# Fitting a minibinder to a TubC docking domain protein

An arginine flanked by two tyrosines marks a strand of the target, a TubC N-terminal docking domain-containing protein from Bacillaceae. Its partner here is a 93-residue minibinder. All structures and outcomes below are model predictions, untested by experiment.

Target sequence: MINNLLDQLVHNNIQLIISDNQKLKLLYQKNNVTDELKNQITKNKLKIMQRLLENKQARSVGFNIYGSGDLYEYRYGFGSYLYIERSANDLVTAWRANYPKGGDKPYKLKIIRKNSSFEKAFKEAKGFIDWLNKKNGKRY

Starting binder sequence: MISLKLLMDAMSSPYALYKKMKRKKKQGFSDEDLEEVKKLLKEIGFRPDKDEELYHIFSGKLQDTGKAEISKEEVKKIYKEAKKEWFEKKAKQ

A model of the two together, with the target as the first chain:
């Protein structure tokens, strides 16, 4: 439900931000926000704020975000991808996959954490990224 | 104008592209739209397999625009900015 709402906002160029005082603010152009849409945003305020915080965390470590949080993707090599994928019950699974050159089917898949809170899955996924960067000598 | 989400999908994994293309076909995106963004990536000389750091800088800048659609000119500008940041980071290493 919330993913469809967030996708609708992006499609209409409506941005949501969390202000310095922990309130949800709308950034929009004229006539982009109906009363129905405002009601849906208000009804889902806490879930939206949590999602925006999760997405901000993921972006800070280099994940690309699809579907406003349906799928998070970090490429750590050509054909090598780390995912955090959200299910309908708002739990996430962190996993990684390797693809052959030119192929669209993975030859290797490893689950890092299945059906977890975002906090736990993201912590483990970030730990993998940090380990890779340390092992490869890459420091930011 | 091109779809930023489709551009990001064209740069991403087969898994991300597959999931998003099924949704985007129902929303009116076509195979021609996908080919247009692939042509743009070739035109600017972006090679997704060349450098992971450049990939992350470029894709991050695109995603951080927060736009649903983006002009080809803005994509080219962002790529130049990404290359500049990438070279500056290499010079500090």
């Amino acid at each position: 439900m919330i993913n469809n709402l967030l996708d609708q906002l992006v499609h209409n160029n409506i941005q949501l931000i969390i202000s310095d005082n922990q309130k949800l603010k709308l950034l929009y152009q004229k006539n982009n926000v109906t009363d129905e849409l405002k009601n849906q945003i208000t009804k889902n305020k806490l879930k939206i704020m949590q999602r925006l915080l999760e997405n901000k965390q993921a972006r800070s470590v280099g994940f690309n975000i699809y579907g406003s949080g349906d799928l998070y993707e970090y490429r750590y090599g050509f054909g090598s991808y780390l995912y955090i994928e959200r299910s309908a019950n708002d739990l996430v699974t962190a996993w990684r996959a390797n693809y052959p050159k030119g192929g669209d089917k993975p030859y290797k898949l490893k689950i890092i954490r299945k059906n977890s809170s975002f906090e736990k899955a993201f912590k483990e996924a970030k730990g993998f990224i940090d380990w890779l960067n340390k092992k490869n000598g890459k420091r930011y | 104008m091109i779809s930023l989400k489709l551009l990001m999908d064209a740069m991403s994994s087969p898994y991300a592209l597959y999931k998003k293309m099924k949704r985007k076909k129902k929303q009116g995106f076509s195979d021609e739209d996908l080919e247009e963004v692939k042509k743009l990536l070739k035109e600017i000389g972006f090679r997704p397999d060349k450098d992971e750091e450049l990939y992350h800088i470029f894709s991050g800048k695109l995603q951080d625009t927060g736009k649903a659609e983006i002009s080809k000119e803005e994509v080219k500008k962002i790529y130049k900015e990404a290359k500049k940041e990438w070279f500056e980071k290499k010079a500090k290493q």

Each step changes the baseline, the best binder so far. Changed residues always belong to the binder.

## Step 1: His56Glu

Problem. His56, in helix 4, rests against target Tyr74 and hydrogen-bonds to the backbone of target Gly62 and Arg75. How does His56Glu alter the interaction?

Solution. The predicted interaction is diminished, so the baseline stays. No reliable pose emerges, but glutamate plausibly lacks both the ring's packing and its ability to donate hydrogen bonds.

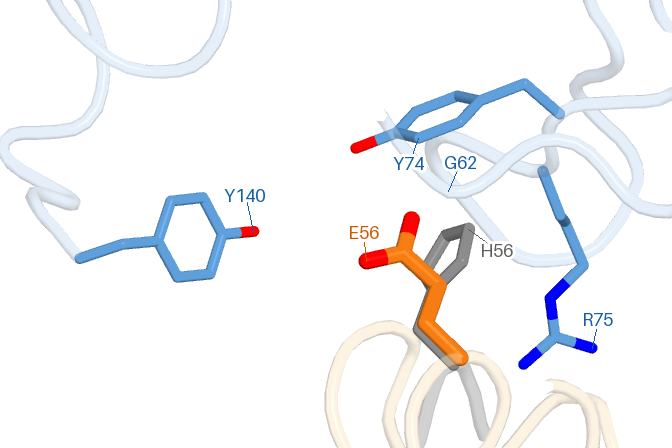
His56Glu laid onto the baseline pose, with the old side chain gray, the new one orange, and target Gly62, Tyr74 and Arg75 blue. In every panel, a dashed line is a polar contact in that particular model; only those that persist from model to model count as bonds in the text.

## Step 2: Lys5Trp + Pro48His

Problem. Lys5, in helix 1, has no lasting target contact. Loop residue Pro48 touches target Phe78, and its backbone hydrogen-bonds to target Arg75. Is Lys5Trp + Pro48His likely to reinforce the interaction?

Solution. No, it is predicted to undermine it severely, and is dropped. The binder cannot be placed confidently. Losing proline may loosen the loop, though either change could be responsible.

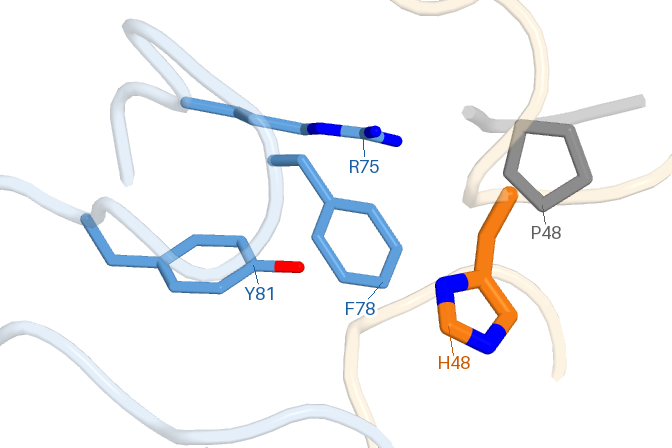
Pro48His with target Arg75, Phe78 and Tyr81.

## Step 3: Lys5Glu + Ser12Gly

Problem. Lys5 has no steady partner, while loop residue Ser12 grazes target Tyr66, Glu73 and Tyr81. Does Lys5Glu + Ser12Gly retain, exceed or fall short of baseline binding?

Solution. Predicted binding far exceeds it, and both changes are carried forward. The pose shifts: Gly12's backbone hydrogen-bonds to target Tyr81 and binder Met8 reaches target Tyr66, although binder Ser13 loses contacts. Glu5 finds no stable partner. Glycine's flexibility may let the loop settle, but this step cannot separate the two effects.

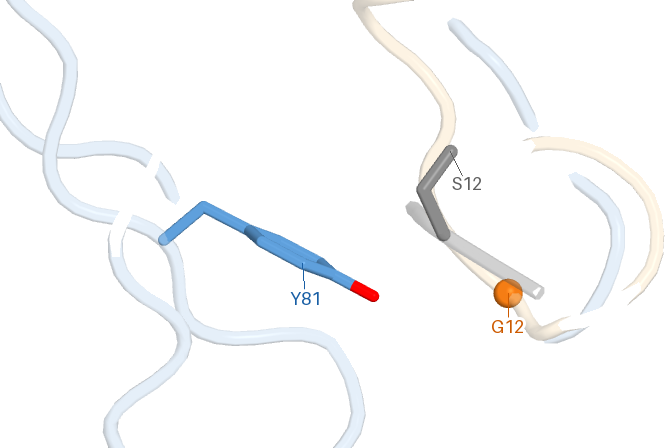
Ser12Gly with target Tyr81, the old binder laid onto the new pose.

## Step 4: Glu52Leu

Problem. Glu52, in helix 4, forms a salt bridge with target Arg75, touches target Gly77 and hydrogen-bonds to target Phe78's backbone. Is the Glu52Leu version a better binder?

Solution. Yes, it is predicted to be better and becomes the baseline. Leu52 lies against target Arg75 and Tyr76. Binder Glu5, Met8 and Asp9 gain contacts around target Tyr66 and Gly67, while binder Gly12 loses its hydrogen bond. Leucine probably suits the arginine's hydrocarbon stem and neighboring tyrosine, and is easier to strip of water than glutamate.

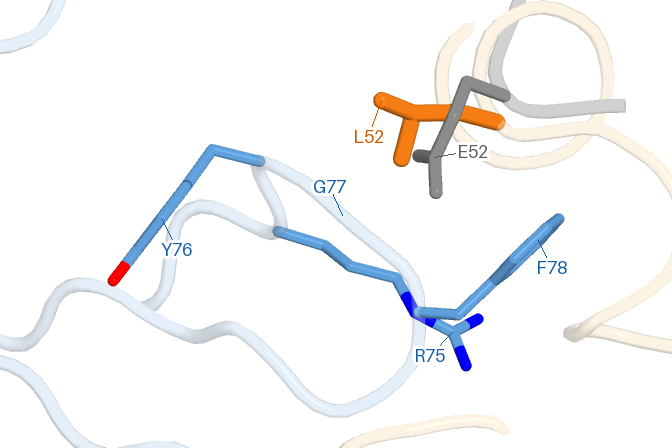
Glu52Leu with target Arg75, Tyr76, Gly77 and Phe78.

## Step 5: Leu52Gln + Tyr55Thr

Problem. Leu52 contacts target Arg75 and Tyr76. One turn along, Tyr55 leans on that arginine and hydrogen-bonds to target Glu73. Does Leu52Gln + Tyr55Thr improve binding?

Solution. No, predicted binding declines sharply, and neither change is kept. There is no dependable pose, but removing two hydrophobic surfaces from around the arginine is a plausible cause.

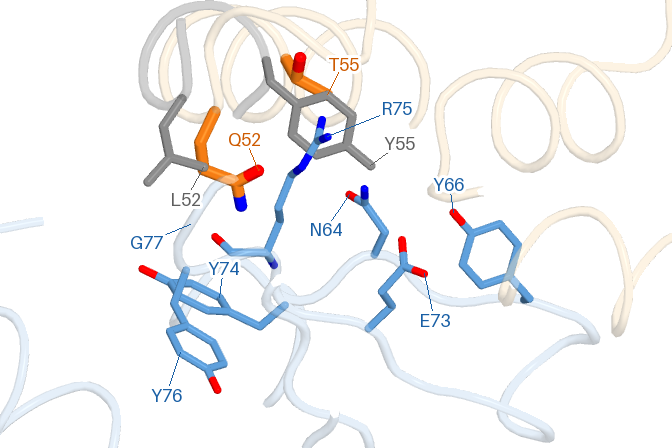
Leu52Gln + Tyr55Thr laid onto the baseline pose, with target Glu73, Arg75 and Tyr76.

## Step 6: Gly12Tyr

Problem. Gly12 now only brushes target Tyr66, Glu73 and Tyr81. Does Gly12Tyr reduce binding?

Solution. Yes, it reduces predicted binding, so glycine stays. Tyr12 meets target Tyr81 through packing and a backbone hydrogen bond, but helix 1 loses contacts with target Tyr66 and Gly67. Added bulk may displace that helix.

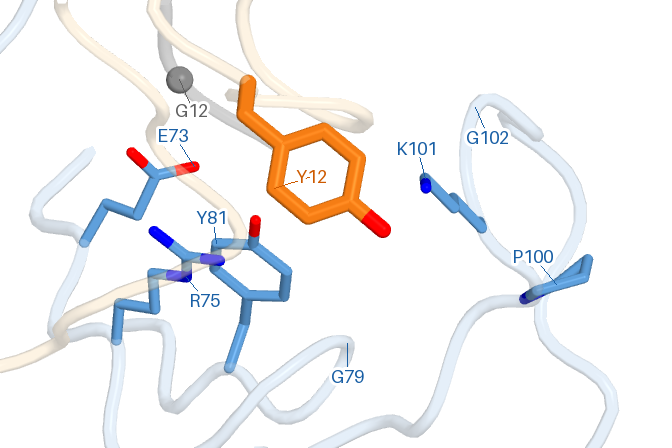
Gly12Tyr with target Glu73, Arg75 and Tyr81.

## Step 7: Leu52Met + Ala68Lys

Problem. Leu52 sits against target Arg75 and Tyr76, and loop residue Ala68 against target Val10. State how Leu52Met + Ala68Lys alters the interaction.

Solution. The modelled interaction is greatly diminished, and the baseline stands. Met52 touches target Arg75 and Gly77 but misses Tyr76, while Lys68 only skims target Val10, His11 and Asn13. Either loss of packing could contribute.

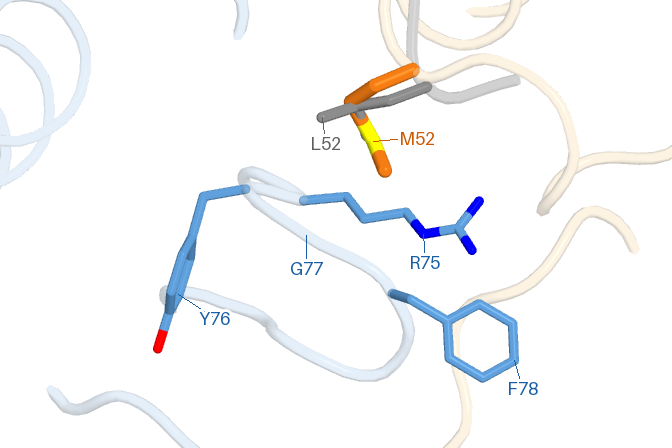
Leu52Met with target Arg75, Tyr76 and Gly77.

## Step 8: Met8Leu + Gly12Met

Problem. Met8, in helix 1, touches target Asn64 and Tyr66, its backbone hydrogen-bonding to the latter. Gly12 makes only glancing contacts. Is Met8Leu + Gly12Met likely to reinforce the interaction?

Solution. No, it is predicted to be strongly undermined, and both changes are discarded. Leu8 keeps only the packing against target Tyr66, and Met12's backbone hydrogen-bonds to target Tyr81. Bulk at position 12 may again interfere, as may leucine's shorter reach.

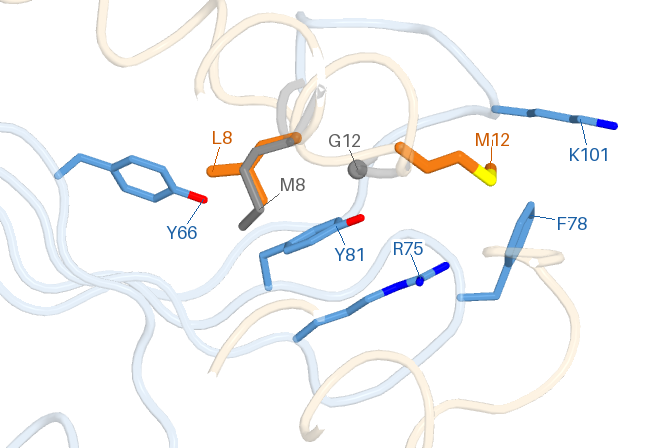
Met8Leu + Gly12Met with target Tyr66 and Tyr81, the old binder laid onto the new pose.

## Step 9: Leu52Asp + Tyr55Arg

Problem. Leu52 and Tyr55 both rest on target Arg75. Determine whether Leu52Asp + Tyr55Arg retains, exceeds or falls short of baseline binding.

Solution. Computed binding falls far short, so the baseline remains. Asp52 forms a salt bridge with target Arg75 and both new residues hydrogen-bond to target Tyr81, while binder Met8 loses contacts. The new polar bonds apparently cannot repay the lost packing.

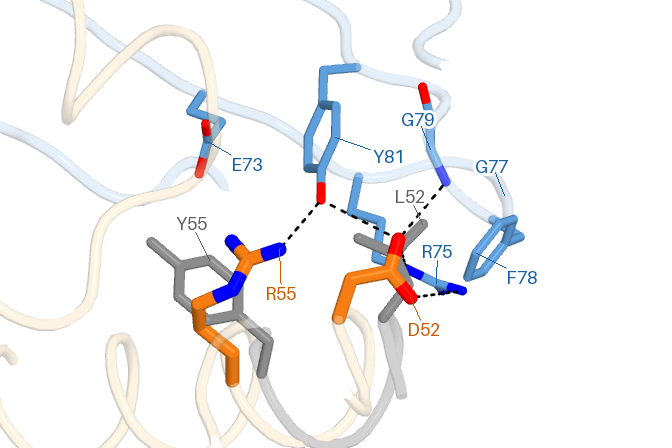
Leu52Asp + Tyr55Arg with target Arg75, Gly79 and Tyr81, the old binder laid onto the new pose.

## Step 10: Tyr55Asp

Problem. Tyr55 lies against target Arg75 and hydrogen-bonds to target Glu73. Does Tyr55Asp alone make a better binder?

Solution. No, it is predicted to be much poorer, and tyrosine stays. Asp55 does form a salt bridge with target Arg75. However, the ring's broad surface probably matters more, and nearby target Glu73 may disfavor another negative charge.

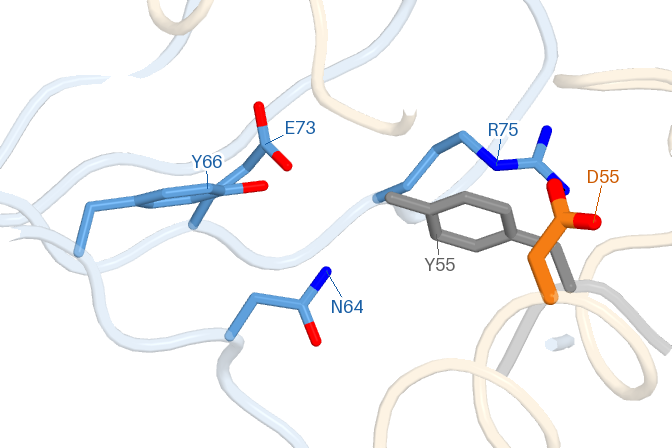
Tyr55Asp with target Asn64, Glu73 and Arg75.

## Step 11: Leu52Thr + Gln63Asn

Problem. Leu52 touches target Arg75 and Tyr76. Gln63, also in helix 4, contacts target Arg59, Asn64 and Ile65, hydrogen-bonding to the isoleucine's backbone. Does Leu52Thr + Gln63Asn improve binding?

Solution. No, predicted binding declines steeply, and the pair is dropped. Thr52 scarcely reaches the target, while Asn63 keeps the hydrogen bond but loses target Arg59. Either side chain may be too short.

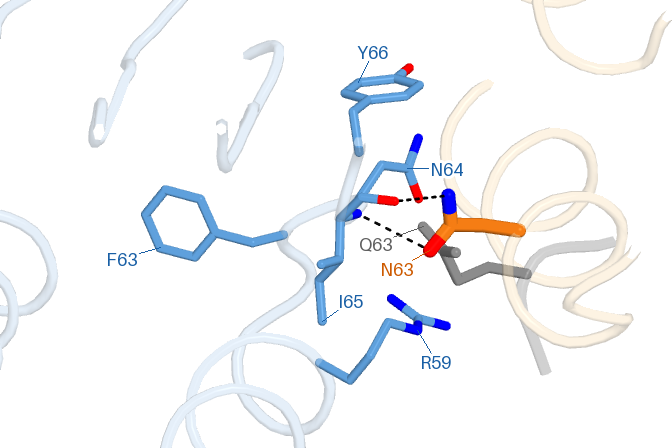
Gln63Asn with target Arg59, Asn64 and Ile65.

## Step 12: Asp51Thr

Problem. Loop residue Asp51 merely grazes target Phe78. Does Asp51Thr reduce binding?

Solution. Yes, modelled binding is reduced, so aspartate stays. Thr51 has no steady partner, and binder Met8 and Ser13 lose contacts while Gly12 gains one. The local contacts do not explain this result.

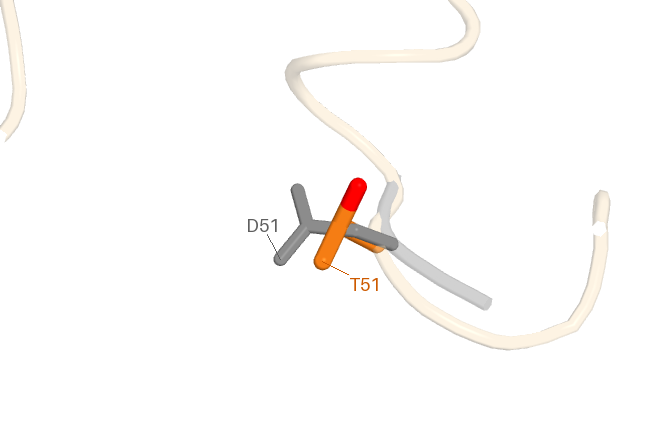
Asp51Thr, with no target residue close enough to draw.

## Step 13: Tyr55Met + Asp64Leu

Problem. Tyr55 contacts target Glu73 and Arg75, while Asp64, farther along helix 4, forms a salt bridge with target Arg59. How does Tyr55Met + Asp64Leu alter the interaction?

Solution. The predicted interaction is greatly diminished, and neither change is kept. With no trustworthy pose, the missing ring and the missing negative charge both remain possible causes.

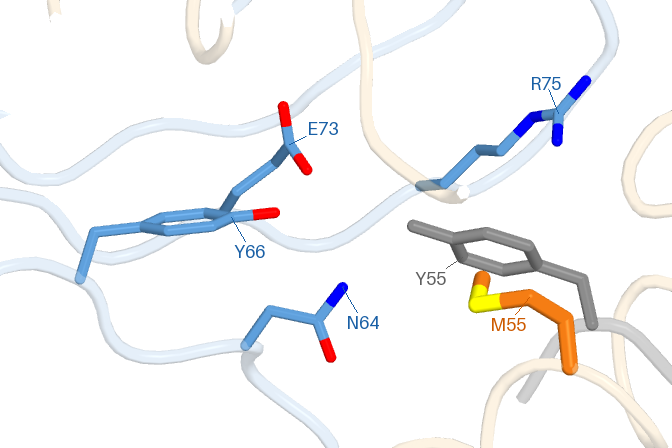
Tyr55Met with target Asn64, Glu73 and Arg75.

## Step 14: Asp49Ala + His56Asn

Problem. Loop residue Asp49 forms a salt bridge with target Arg75 and touches target Phe78. His56 meets target Tyr74 and hydrogen-bonds to the arginine's backbone. Is Asp49Ala + His56Asn likely to reinforce the interaction?

Solution. No, it is expected to undermine it heavily, so the baseline stands. Ala49 still touches target Phe78 but trades the salt bridge for a backbone hydrogen bond, and Asn56 only brushes target Arg75. Step 1 suggests that losing histidine contributes, though its share is unknown.

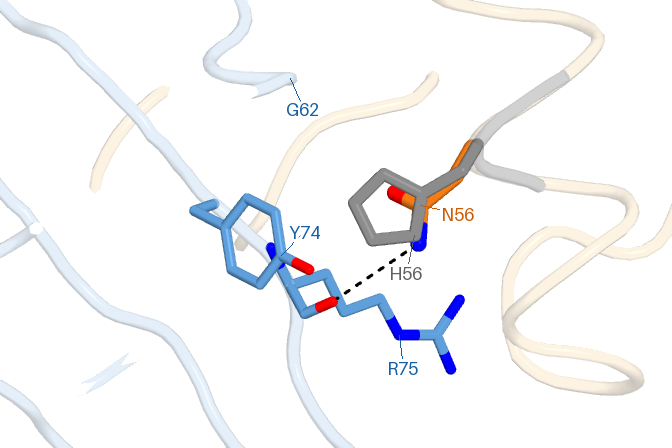
His56Asn with target Gly62, Tyr74 and Arg75.

## Step 15: Asp9Ala + Lys20Val

Problem. Asp9, in helix 1, rests on target Tyr66, while Lys20, in helix 2, now has no steady contact. Does Asp9Ala + Lys20Val retain, exceed or fall short of baseline binding?

Solution. Predicted binding exceeds it, and both changes join the baseline. Val20 settles against target Tyr66, which Ala9 only grazes, and binder Tyr55 gains a hydrogen bond to target Asn64. The target tyrosine may prefer nonpolar neighbors, though neither change is tested alone.

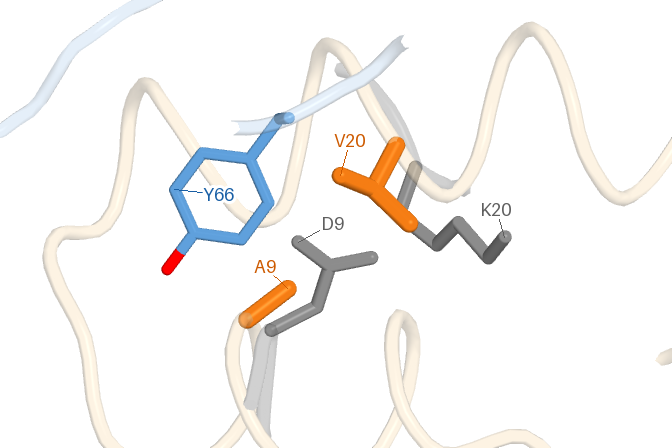
Asp9Ala + Lys20Val with target Tyr66.

## Step 16: Ala16His + Leu52Glu

Problem. Ala16, in helix 2, touches target Tyr66, and Leu52 contacts target Arg75, Tyr76 and Tyr140. Is the Ala16His + Leu52Glu version a better binder?

Solution. No, it is predicted to be poorer and is set aside. His16 adds contact with target Leu71, while Glu52 regains its salt bridge but loses both tyrosines. Helix 1 also loses contacts. Reversing step 4 could account for this, leaving histidine's effect uncertain.

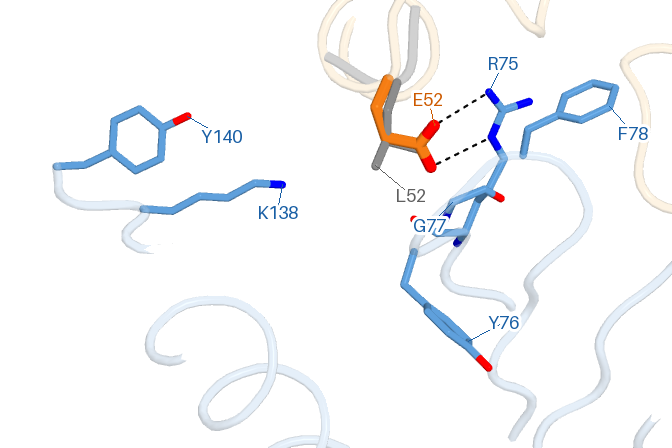
Leu52Glu with target Arg75, Tyr76 and Tyr140.

## Step 17: Tyr15Pro

Problem. Tyr15, in helix 2, nestles among target Leu71, Tyr83, Glu85 and Trp95, hydrogen-bonding to the glutamate. Does Tyr15Pro improve binding?

Solution. No, predicted binding is on a par, and tyrosine stays. Pro15 touches target Tyr83 and Tyr99. Proline is often tolerated in a helix's first turn, but the contacts do not explain why losing the aromatic ring costs so little.

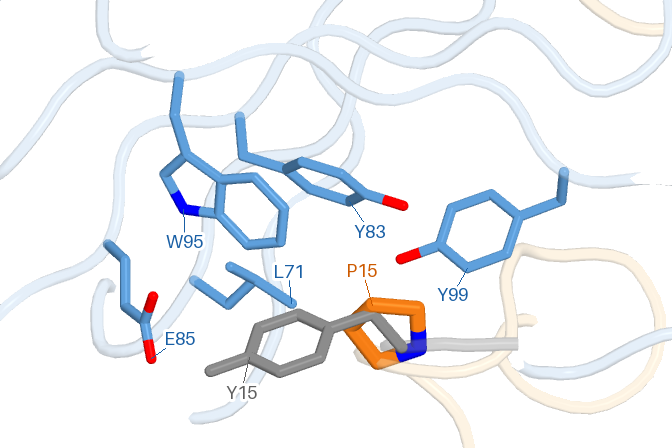
Tyr15Pro with target Leu71, Tyr83, Glu85, Trp95 and Tyr99.

## Step 18: Met8Lys + Ala10Lys

Problem. Met8 touches target Asn64, and its backbone hydrogen-bonds to target Tyr66. Ala10, also in helix 1, has no regular partner. Does Met8Lys + Ala10Lys reduce binding?

Solution. No, predicted binding holds, though the baseline is unchanged. Lys8 keeps the backbone bond, lies along target Tyr66 and hydrogen-bonds to target Ile65's backbone, while Lys10 remains unengaged. Lysine's long, unbranched chain may stand in for methionine.

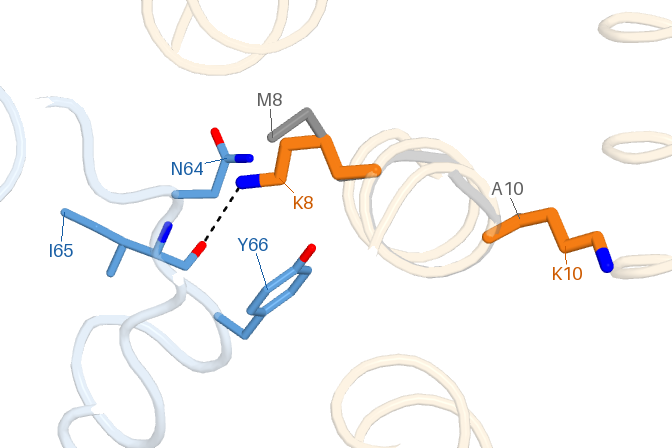
Met8Lys + Ala10Lys with target Asn64, Ile65 and Tyr66.

## The best design

The best design carries Lys5Glu + Asp9Ala + Ser12Gly + Lys20Val + Glu52Leu. It is predicted to bind far better than the start, with a confidently modelled interface.

Final binder sequence: MISLELLMAAMGSPYALYKVMKRKKKQGFSDEDLEEVKKLLKEIGFRPDKDLELYHIFSGKLQDTGKAEISKEEVKKIYKEAKKEWFEKKAKQ

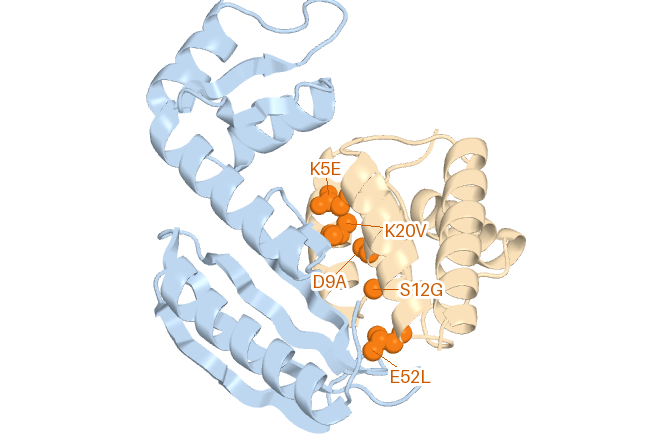
The final complex, with the target pale blue, the binder pale orange and side chains that differ from the start as orange spheres.

## What this target wants

The predictions favor packing around target Tyr74, Arg75 and Tyr76, supplied by binder helix 4: hydrophobic Leu52, aromatic Tyr55 and the hydrogen-bonding ring of His56. Single changes support each choice. Binder Gln63 and Asp64 extend the interface to target Arg59, although they are tested only in paired changes.

Around target Tyr66, the favored binder has nonpolar Ala9 and Val20, with a long side chain at position 8. Glycine is preferred at loop position 12 and aspartate over threonine at 51, while position 15 accepts tyrosine or proline.

The predictions disfavor bulk at binder position 12 and acidic residues at 52, 55 or 56. Above all, they argue against giving up packing on target Arg75 for a salt bridge to it.